# Side-chain preferences at a nanobody interface with ClpS

ClpS, here from Pelagibacterium, is an adapter protein of the ATP-dependent Clp protease. The site consists of two helical stretches and an adjoining loop, where hydrophobic side chains lie beside charged ones. The binder is a 125-residue nanobody, numbered sequentially rather than by an antibody scheme. All structures are predicted, and every outcome is inferred from them without measurement.

Target sequence: MSDTSTKQRTQTKLKTARPKLHKVILINDDYTPREFVVKVLESVFRLAEPQAESIMMTAHQKGAAVIAVYTKEIAETKADEAIELSQQFGFPLMVTTEPEE

Starting nanobody: QVQLQESGGGLVQAGGSLRLSCAASGRTSSVNAMGWFRQAPGKEREFVATILLAIGYTYYTDSVKGRFTISRDNAKNTVYLQMNSLKPDDTAVYYCAAGSVRFDEITIPSAYAYWGQGTQVTVSS

Predicted structure:
Amino acid sequence: MSDTSTKQRTQTKLKTARPKLHKVILINDDYTPREFVVKVLESVFRLAEPQAESIMMTAHQKGAAVIAVYTKEIAETKADEAIELSQQFGFPLMVTTEPEE
Amino acid sequence: QVQLQESGGGLVQAGGSLRLSCAASGRTSSVNAMGWFRQAPGKEREFVATILLAIGYTYYTDSVKGRFTISRDNAKNTVYLQMNSLKPDDTAVYYCAAGSVRFDEITIPSAYAYWGQGTQVTVSS
Repeated sequence: MSDTSTKQRTQTKLKTARPKLHKVILINDDYTPREFVVKVLESVFRLAEPQAESIMMTAHQKGAAVIAVYTKEIAETKADEAIELSQQFGFPLMVTTEPEE
Repeated sequence: QVQLQESGGGLVQAGGSLRLSCAASGRTSSVNAMGWFRQAPGKEREFVATILLAIGYTYYTDSVKGRFTISRDNAKNTVYLQMNSLKPDDTAVYYCAAGSVRFDEITIPSAYAYWGQGTQVTVSS
């Protein structure tokens, strides 16, 4: 485990250059149609259709899936956009963010 | 608050194509869907196609699938209906509609708050 010390020093040297990254996570729900979820992923997160389908299916099968990783501010904005868009059309889509560590 | 202007209708031979346009102006920020309905003489207005603007989801009535394509111009608040392989049964006045529409109401005329004046499409044999 000697490499752990090296990681700590590297993190210290980079602290001023890089904001902390955050995952945006799709949470499965039983009300939002699969094709609608794919379209939200494509439009809000600019994903290609095969990738969006894979993420939707992962959320369906495992309960959650990582959509993308951004800086905190962008991740929160993207999550809010997806939620608000789904609410306009009458769906309770759940998208959350958490730090990537 | 939203004005819709259709264009592109006309007379065309069976098997031909037309492209309808619908330009939206006014307070379009409240509009999440734009679509096309049509009405033949003596019939009720029927759903043709819609696009959910923010996500690009498209939906078509069965009789036009594979022949008609709805699309939008992101820069101009304009929606198009490309109509290929036209049949005499497609003859109707085509209306553009727009509104703040729930997903389970996208085929229902009363869910759309704004309507164009209509454009005539006539398909001759």

Initially, the nanobody's Asn32 (CDR1) and Leu52 (CDR2) rest against target Phe89. Also in CDR2, Ala54 meets target Leu85, Ile55 contacts Phe36, Lys39, Val40 and Leu85, and Tyr57 lies along Glu35 and Lys39. In CDR3, Phe103 touches target Phe36 and Phe91 and forms a backbone-to-backbone hydrogen bond with Phe89.

All mutations are in the nanobody, and each variant is compared with its parent, the best design so far.

## 1. Positions 32 and 52

Mutating Asn32 to Leu and Leu52 to Ile is predicted to destabilize the complex greatly. Both original residues touch target Phe89, and although their replacements are hydrophobic, no reliable binding mode emerges. Shape may matter more here than hydrophobicity.

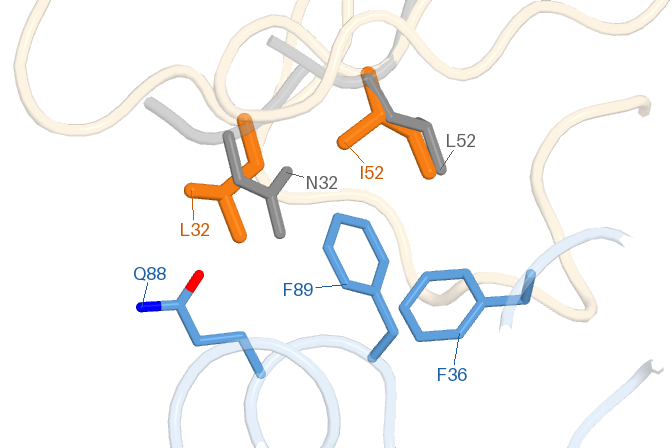
Asn32 to Leu and Leu52 to Ile near target Phe36, Gln88 and Phe89, with old side chains gray, new ones orange and target residues blue. Here and below, any dashes link polar atoms that lie close in one sampled model; the text goes by what most predictions agree on, which may be fewer bonds.

## 2. Positions 52 and 103

With Leu52 to Ile and Phe103 to Trp, the nanobody is predicted to bind far worse. It cannot be placed reliably, leaving the former contacts with target Phe36, Phe89 and Phe91 uncertain. Isoleucine, shared with variant 1, branches nearer the backbone than leucine and may fit poorly.

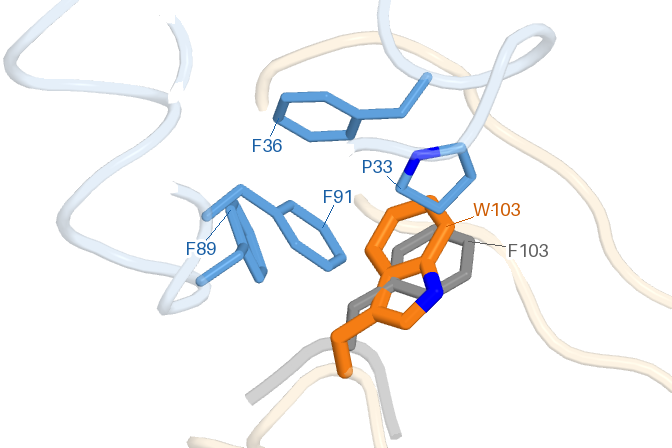
Phe103 to Trp beside target Pro33, Phe36, Phe89 and Phe91.

## 3. Positions 57 and 103

Tyr57 to Leu together with Phe103 to His is predicted to stabilize the complex. Leu57 retains target Glu35 and trades Lys39 for Phe36, a natural partner for an aliphatic side chain. The smaller, more polar His103 gives up Phe36, keeps Phe91 and the backbone bond to Phe89, and adds Gly90. Either mutation could be responsible, and both enter the new parent.

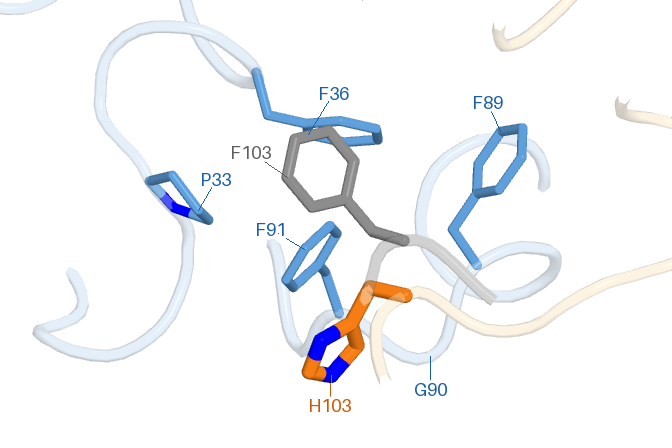
Phe103 to His among target Pro33, Phe36, Phe89, Gly90 and Phe91.

## 4. Positions 32 and 52

The variant carrying Asn32 to Asp and Leu52 to Trp is predicted to bind much worse, with no dependable placement. Where the parent touches target Phe89, it introduces a negative charge and a bulky ring, either of which might disturb the fit.

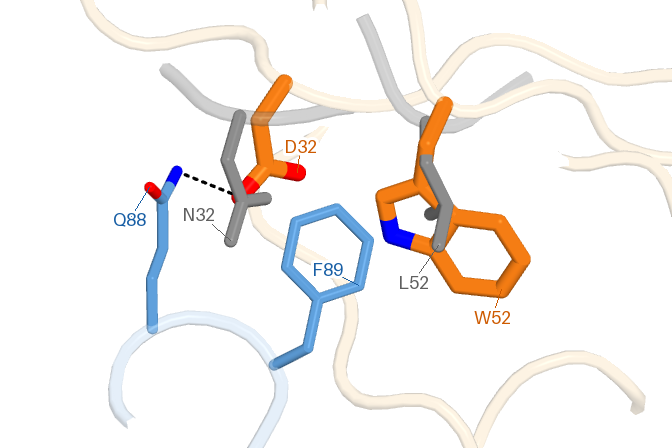
Asn32 to Asp and Leu52 to Trp near target Gln88 and Phe89.

## 5. Positions 32 and 52

Changing Asn32 to Gln and Leu52 to Arg is predicted to destabilize the complex severely, leaving its geometry unresolved. Both side chains next to target Phe89 lengthen, and arginine replaces a nonpolar contact with a charge that may be costly to bury.

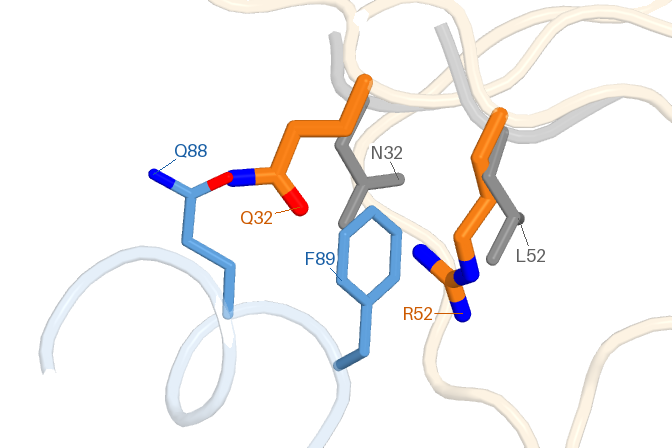
Asn32 to Gln and Leu52 to Arg, overlaid on the parent's pose, near target Gln88 and Phe89.

## 6. Positions 55 and 57

Ile55 to Pro with Leu57 to Tyr is predicted to bind far worse. The parent's contacts with target Glu35, Phe36, Lys39 and Leu85 give way to an uncertain arrangement. Since the starting design accommodates Tyr57, suspicion falls on proline, which constrains the backbone and lacks isoleucine's reach.

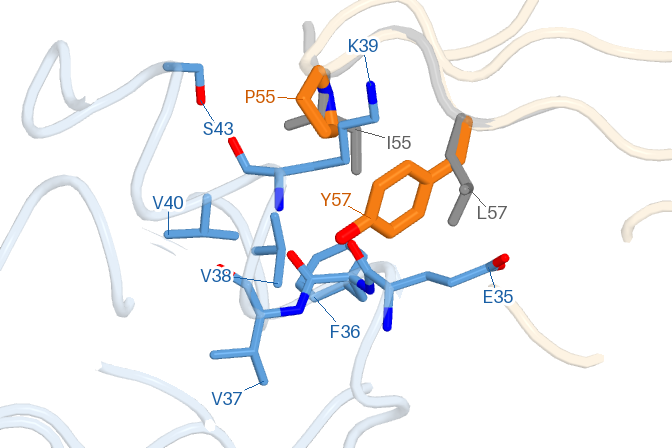
Leu57 to Tyr and Ile55 to Pro, overlaid on the parent's pose, beside target Glu35, Phe36, Lys39, Val40 and Ser43.

## 7. Positions 57 and 102

Together, Leu57 to Val and Arg102 to Lys are predicted to destabilize the complex strongly. The nanobody shifts, and the shorter Val57 only grazes target Glu35, Phe36 and Lys39. Lys102 keeps arginine's contact with Phe89 and hydrogen bonds to the Gln87 backbone, apparently without compensating for the looser packing.

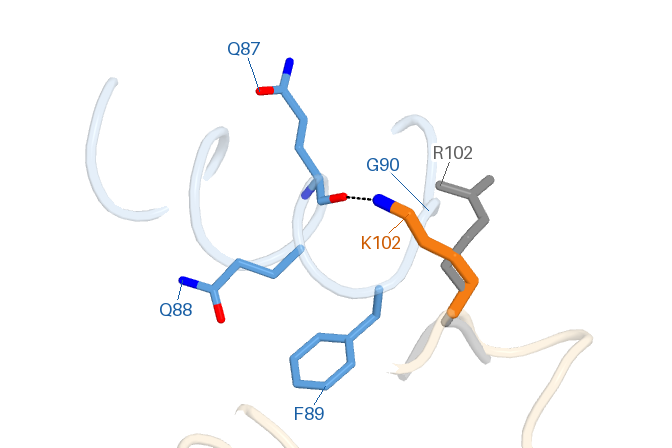
Arg102 to Lys beside target Gln87, Gln88, Phe89 and Gly90.

## 8. Positions 32 and 55

Combining Asn32 to Gln with Ile55 to Met gives a nanobody predicted to bind much worse and lacking a credible docked structure. Flexible methionine may fit target Phe36, Lys39 and Leu85 less snugly than isoleucine, or glutamine may be too long beside Phe89.

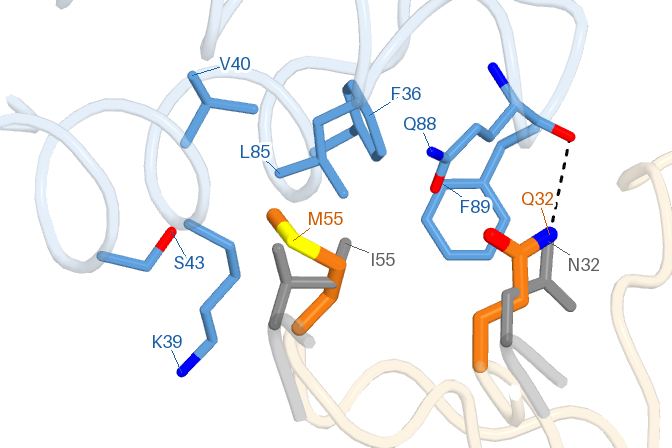
Ile55 to Met and Asn32 to Gln near target Phe36, Lys39, Val40, Leu85 and Phe89.

## 9. Positions 32 and 103

Asn32 to Ser with His103 to Phe is predicted to destabilize the complex greatly. Contacts with target Phe89, Gly90 and Phe91 can no longer be assigned. Phe103 is accommodated in the starting design, which points tentatively to the loss of the Asn32 amide.

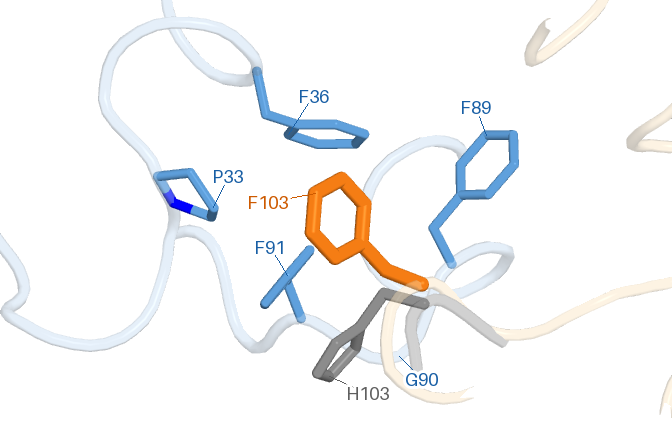
His103 to Phe among target Pro33, Phe36, Phe89, Gly90 and Phe91.

## 10. Positions 52 and 57

After Leu52 to Tyr and Leu57 to Ser, the nanobody is predicted to bind far worse and finds no convincing position. Tyrosine may crowd target Phe89, while small, polar serine offers little to replace leucine against Glu35 and Phe36.

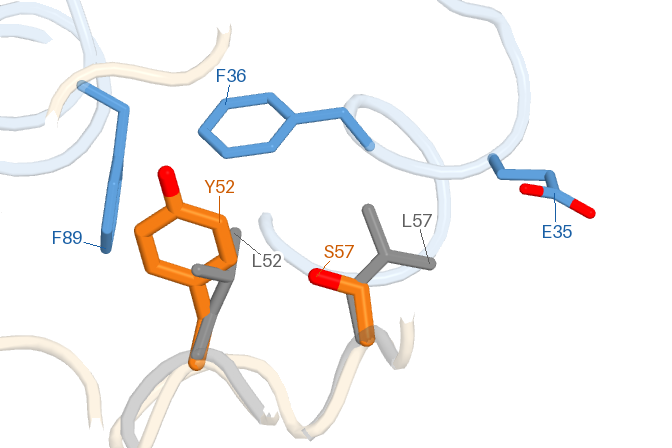
Leu57 to Ser and Leu52 to Tyr, overlaid on the parent's pose, near target Glu35, Phe36 and Phe89.

## 11. Positions 55 and 103

Ile55 to Val with His103 to Phe leaves predicted stability essentially unchanged, and the parent is retained. Valine, branched like isoleucine, preserves contact with target Phe36, Lys39 and Leu85. Phe103 loses Gly90 but keeps Phe91 and the backbone bond. The nanobody's Asn32 gains a hydrogen bond to the target's Gln88 backbone. Tolerance of Phe103 here strengthens the suspicion of Ser32 in variant 9.

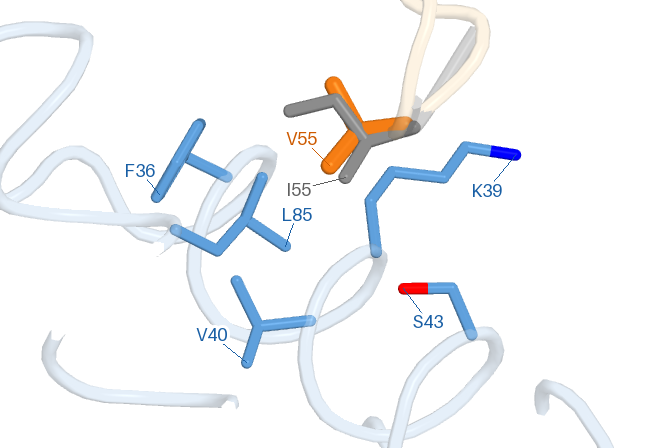
Ile55 to Val against target Phe36, Lys39, Val40, Ser43 and Leu85.

## 12. Positions 101 and 103

Mutating Val101 to Gly and His103 to Val is predicted to destabilize the complex severely, with no trustworthy orientation remaining. Val101 only brushes target Gln88 and Phe89, but glycine could loosen CDR3. Valine at 103 also removes the flat ring beside Gly90 and Phe91.

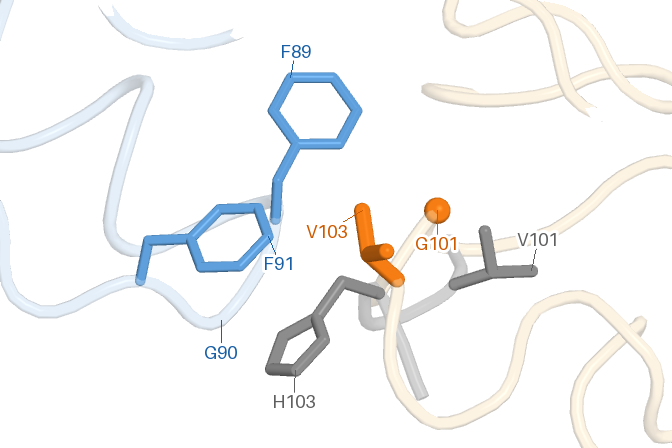
His103 to Val and Val101 to Gly near target Phe89, Gly90 and Phe91.

## 13. Positions 102 and 103

The pairing of Arg102 to Lys and His103 to Trp is predicted to bind worse. Lys102 still touches target Phe89 and hydrogen bonds to the Gln88 backbone. Trp103 keeps Phe91 and the backbone bond, exchanging Gly90 for Pro33 and Phe36. The nanobody's Leu57 meanwhile loses Phe36, so the larger ring may compete with it.

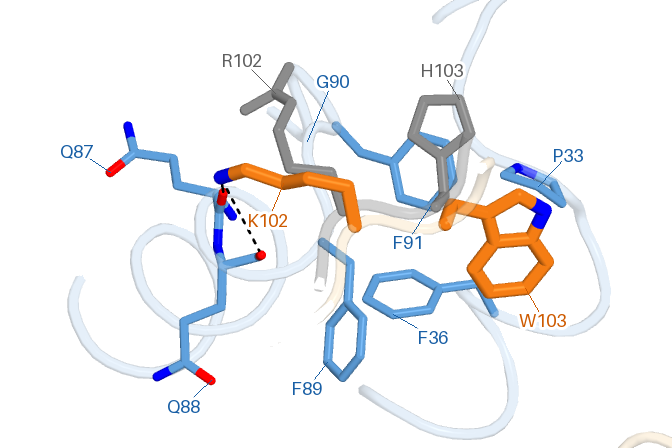
His103 to Trp and Arg102 to Lys near target Pro33, Phe36, Gln88, Phe89 and Phe91.

## 14. Positions 59 and 109

Tyr59 to Trp combined with Pro109 to Gly is predicted to stabilize the complex. Neither original residue contacts the target consistently, but the broader Trp59 (CDR2) reaches Phe89. Ile55 adds target Val40 and Ser43, and His103 now packs against Phe89, from which Asn32 recedes. Gly109 (CDR3) makes no lasting contact, though it could help by relaxing the loop. Both mutations pass into the new parent.

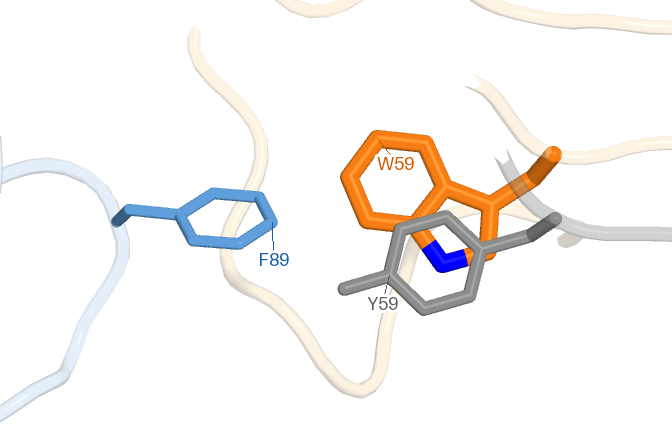
Tyr59 to Trp beside target Phe89.

## 15. Positions 32 and 59

With Asn32 to Ser and Trp59 to Tyr, the nanobody is predicted to bind much worse. Ser32 meets target Gln88 and Phe89 more closely than asparagine does, but Tyr59 loses Phe89, and the nanobody's His103 and Ile106 stop packing against it. This suggests that Trp59 supports the cluster, although serine may share the responsibility.

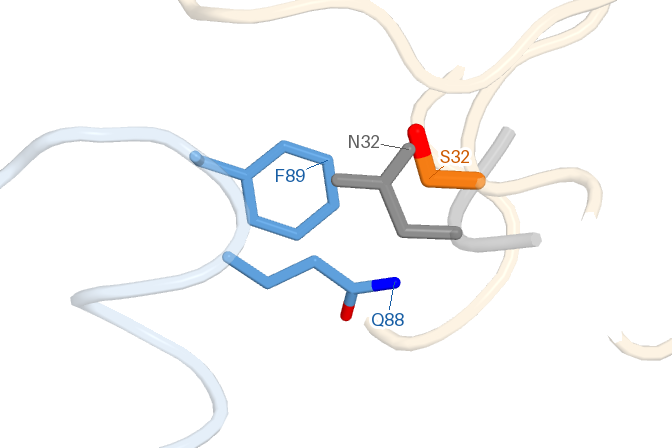
Asn32 to Ser near target Gln88 and Phe89.

## 16. Positions 54 and 55

Introducing Ala54 to Pro and Ile55 to Tyr is predicted to destabilize the complex greatly, and the binding mode becomes uncertain. Ala54 only skims target Ser43 and Leu85, yet proline could distort CDR2. Tyrosine may be too large for Ile55's place among Phe36, Val40 and Leu85.

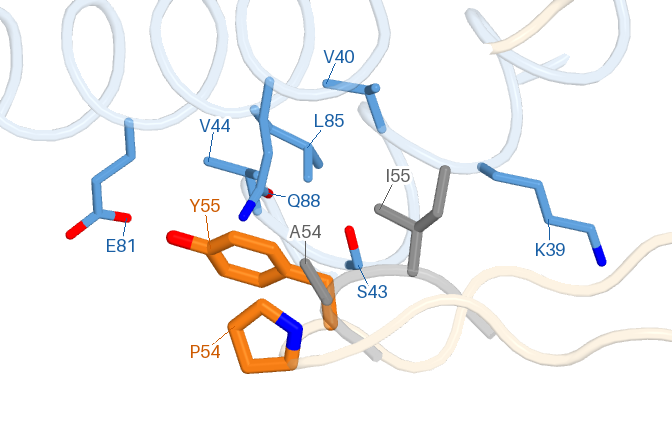
Ile55 to Tyr and Ala54 to Pro near target Lys39, Val40, Ser43 and Leu85.

## The resulting design

Variant 14 is the best overall, carrying Tyr57 to Leu, Tyr59 to Trp, Phe103 to His and Pro109 to Gly. It is predicted to bind far better than the starting nanobody, with moderate confidence in the modelled interface.

Final nanobody: QVQLQESGGGLVQAGGSLRLSCAASGRTSSVNAMGWFRQAPGKEREFVATILLAIGLTWYTDSVKGRFTISRDNAKNTVYLQMNSLKPDDTAVYYCAAGSVRHDEITIGSAYAYWGQGTQVTVSS

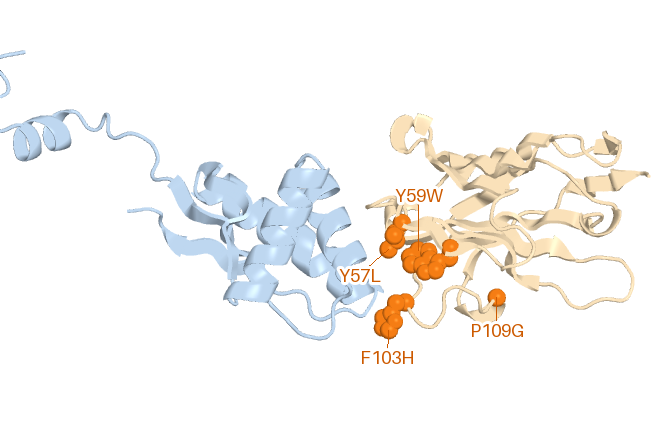
The final complex, with the target pale blue, the nanobody pale orange and side chains differing from the start as orange spheres.

## What ClpS asks of a binder

The predictions favor surrounding target Phe89 with the nanobody's Leu52, Trp59, Arg102, His103 and Ile106. Position 103 prefers a compact ring, histidine or phenylalanine, lying against target Phe91 while its backbone bonds to Phe89. Across the helices, the preference is for branched aliphatic residues: isoleucine or possibly valine at 55, facing target Phe36, Lys39, Val40 and Leu85, and leucine at 57, facing Glu35 and Phe36.

Because mutations come in pairs, individual assignments remain inferences. Even so, the predictions argue against replacing Asn32 or Leu52, putting proline at 54 or 55, lengthening 55, shortening 57, or accepting lysine at 102 for an extra hydrogen bond. Above all, they favor close, well-shaped packing around the target's phenylalanines.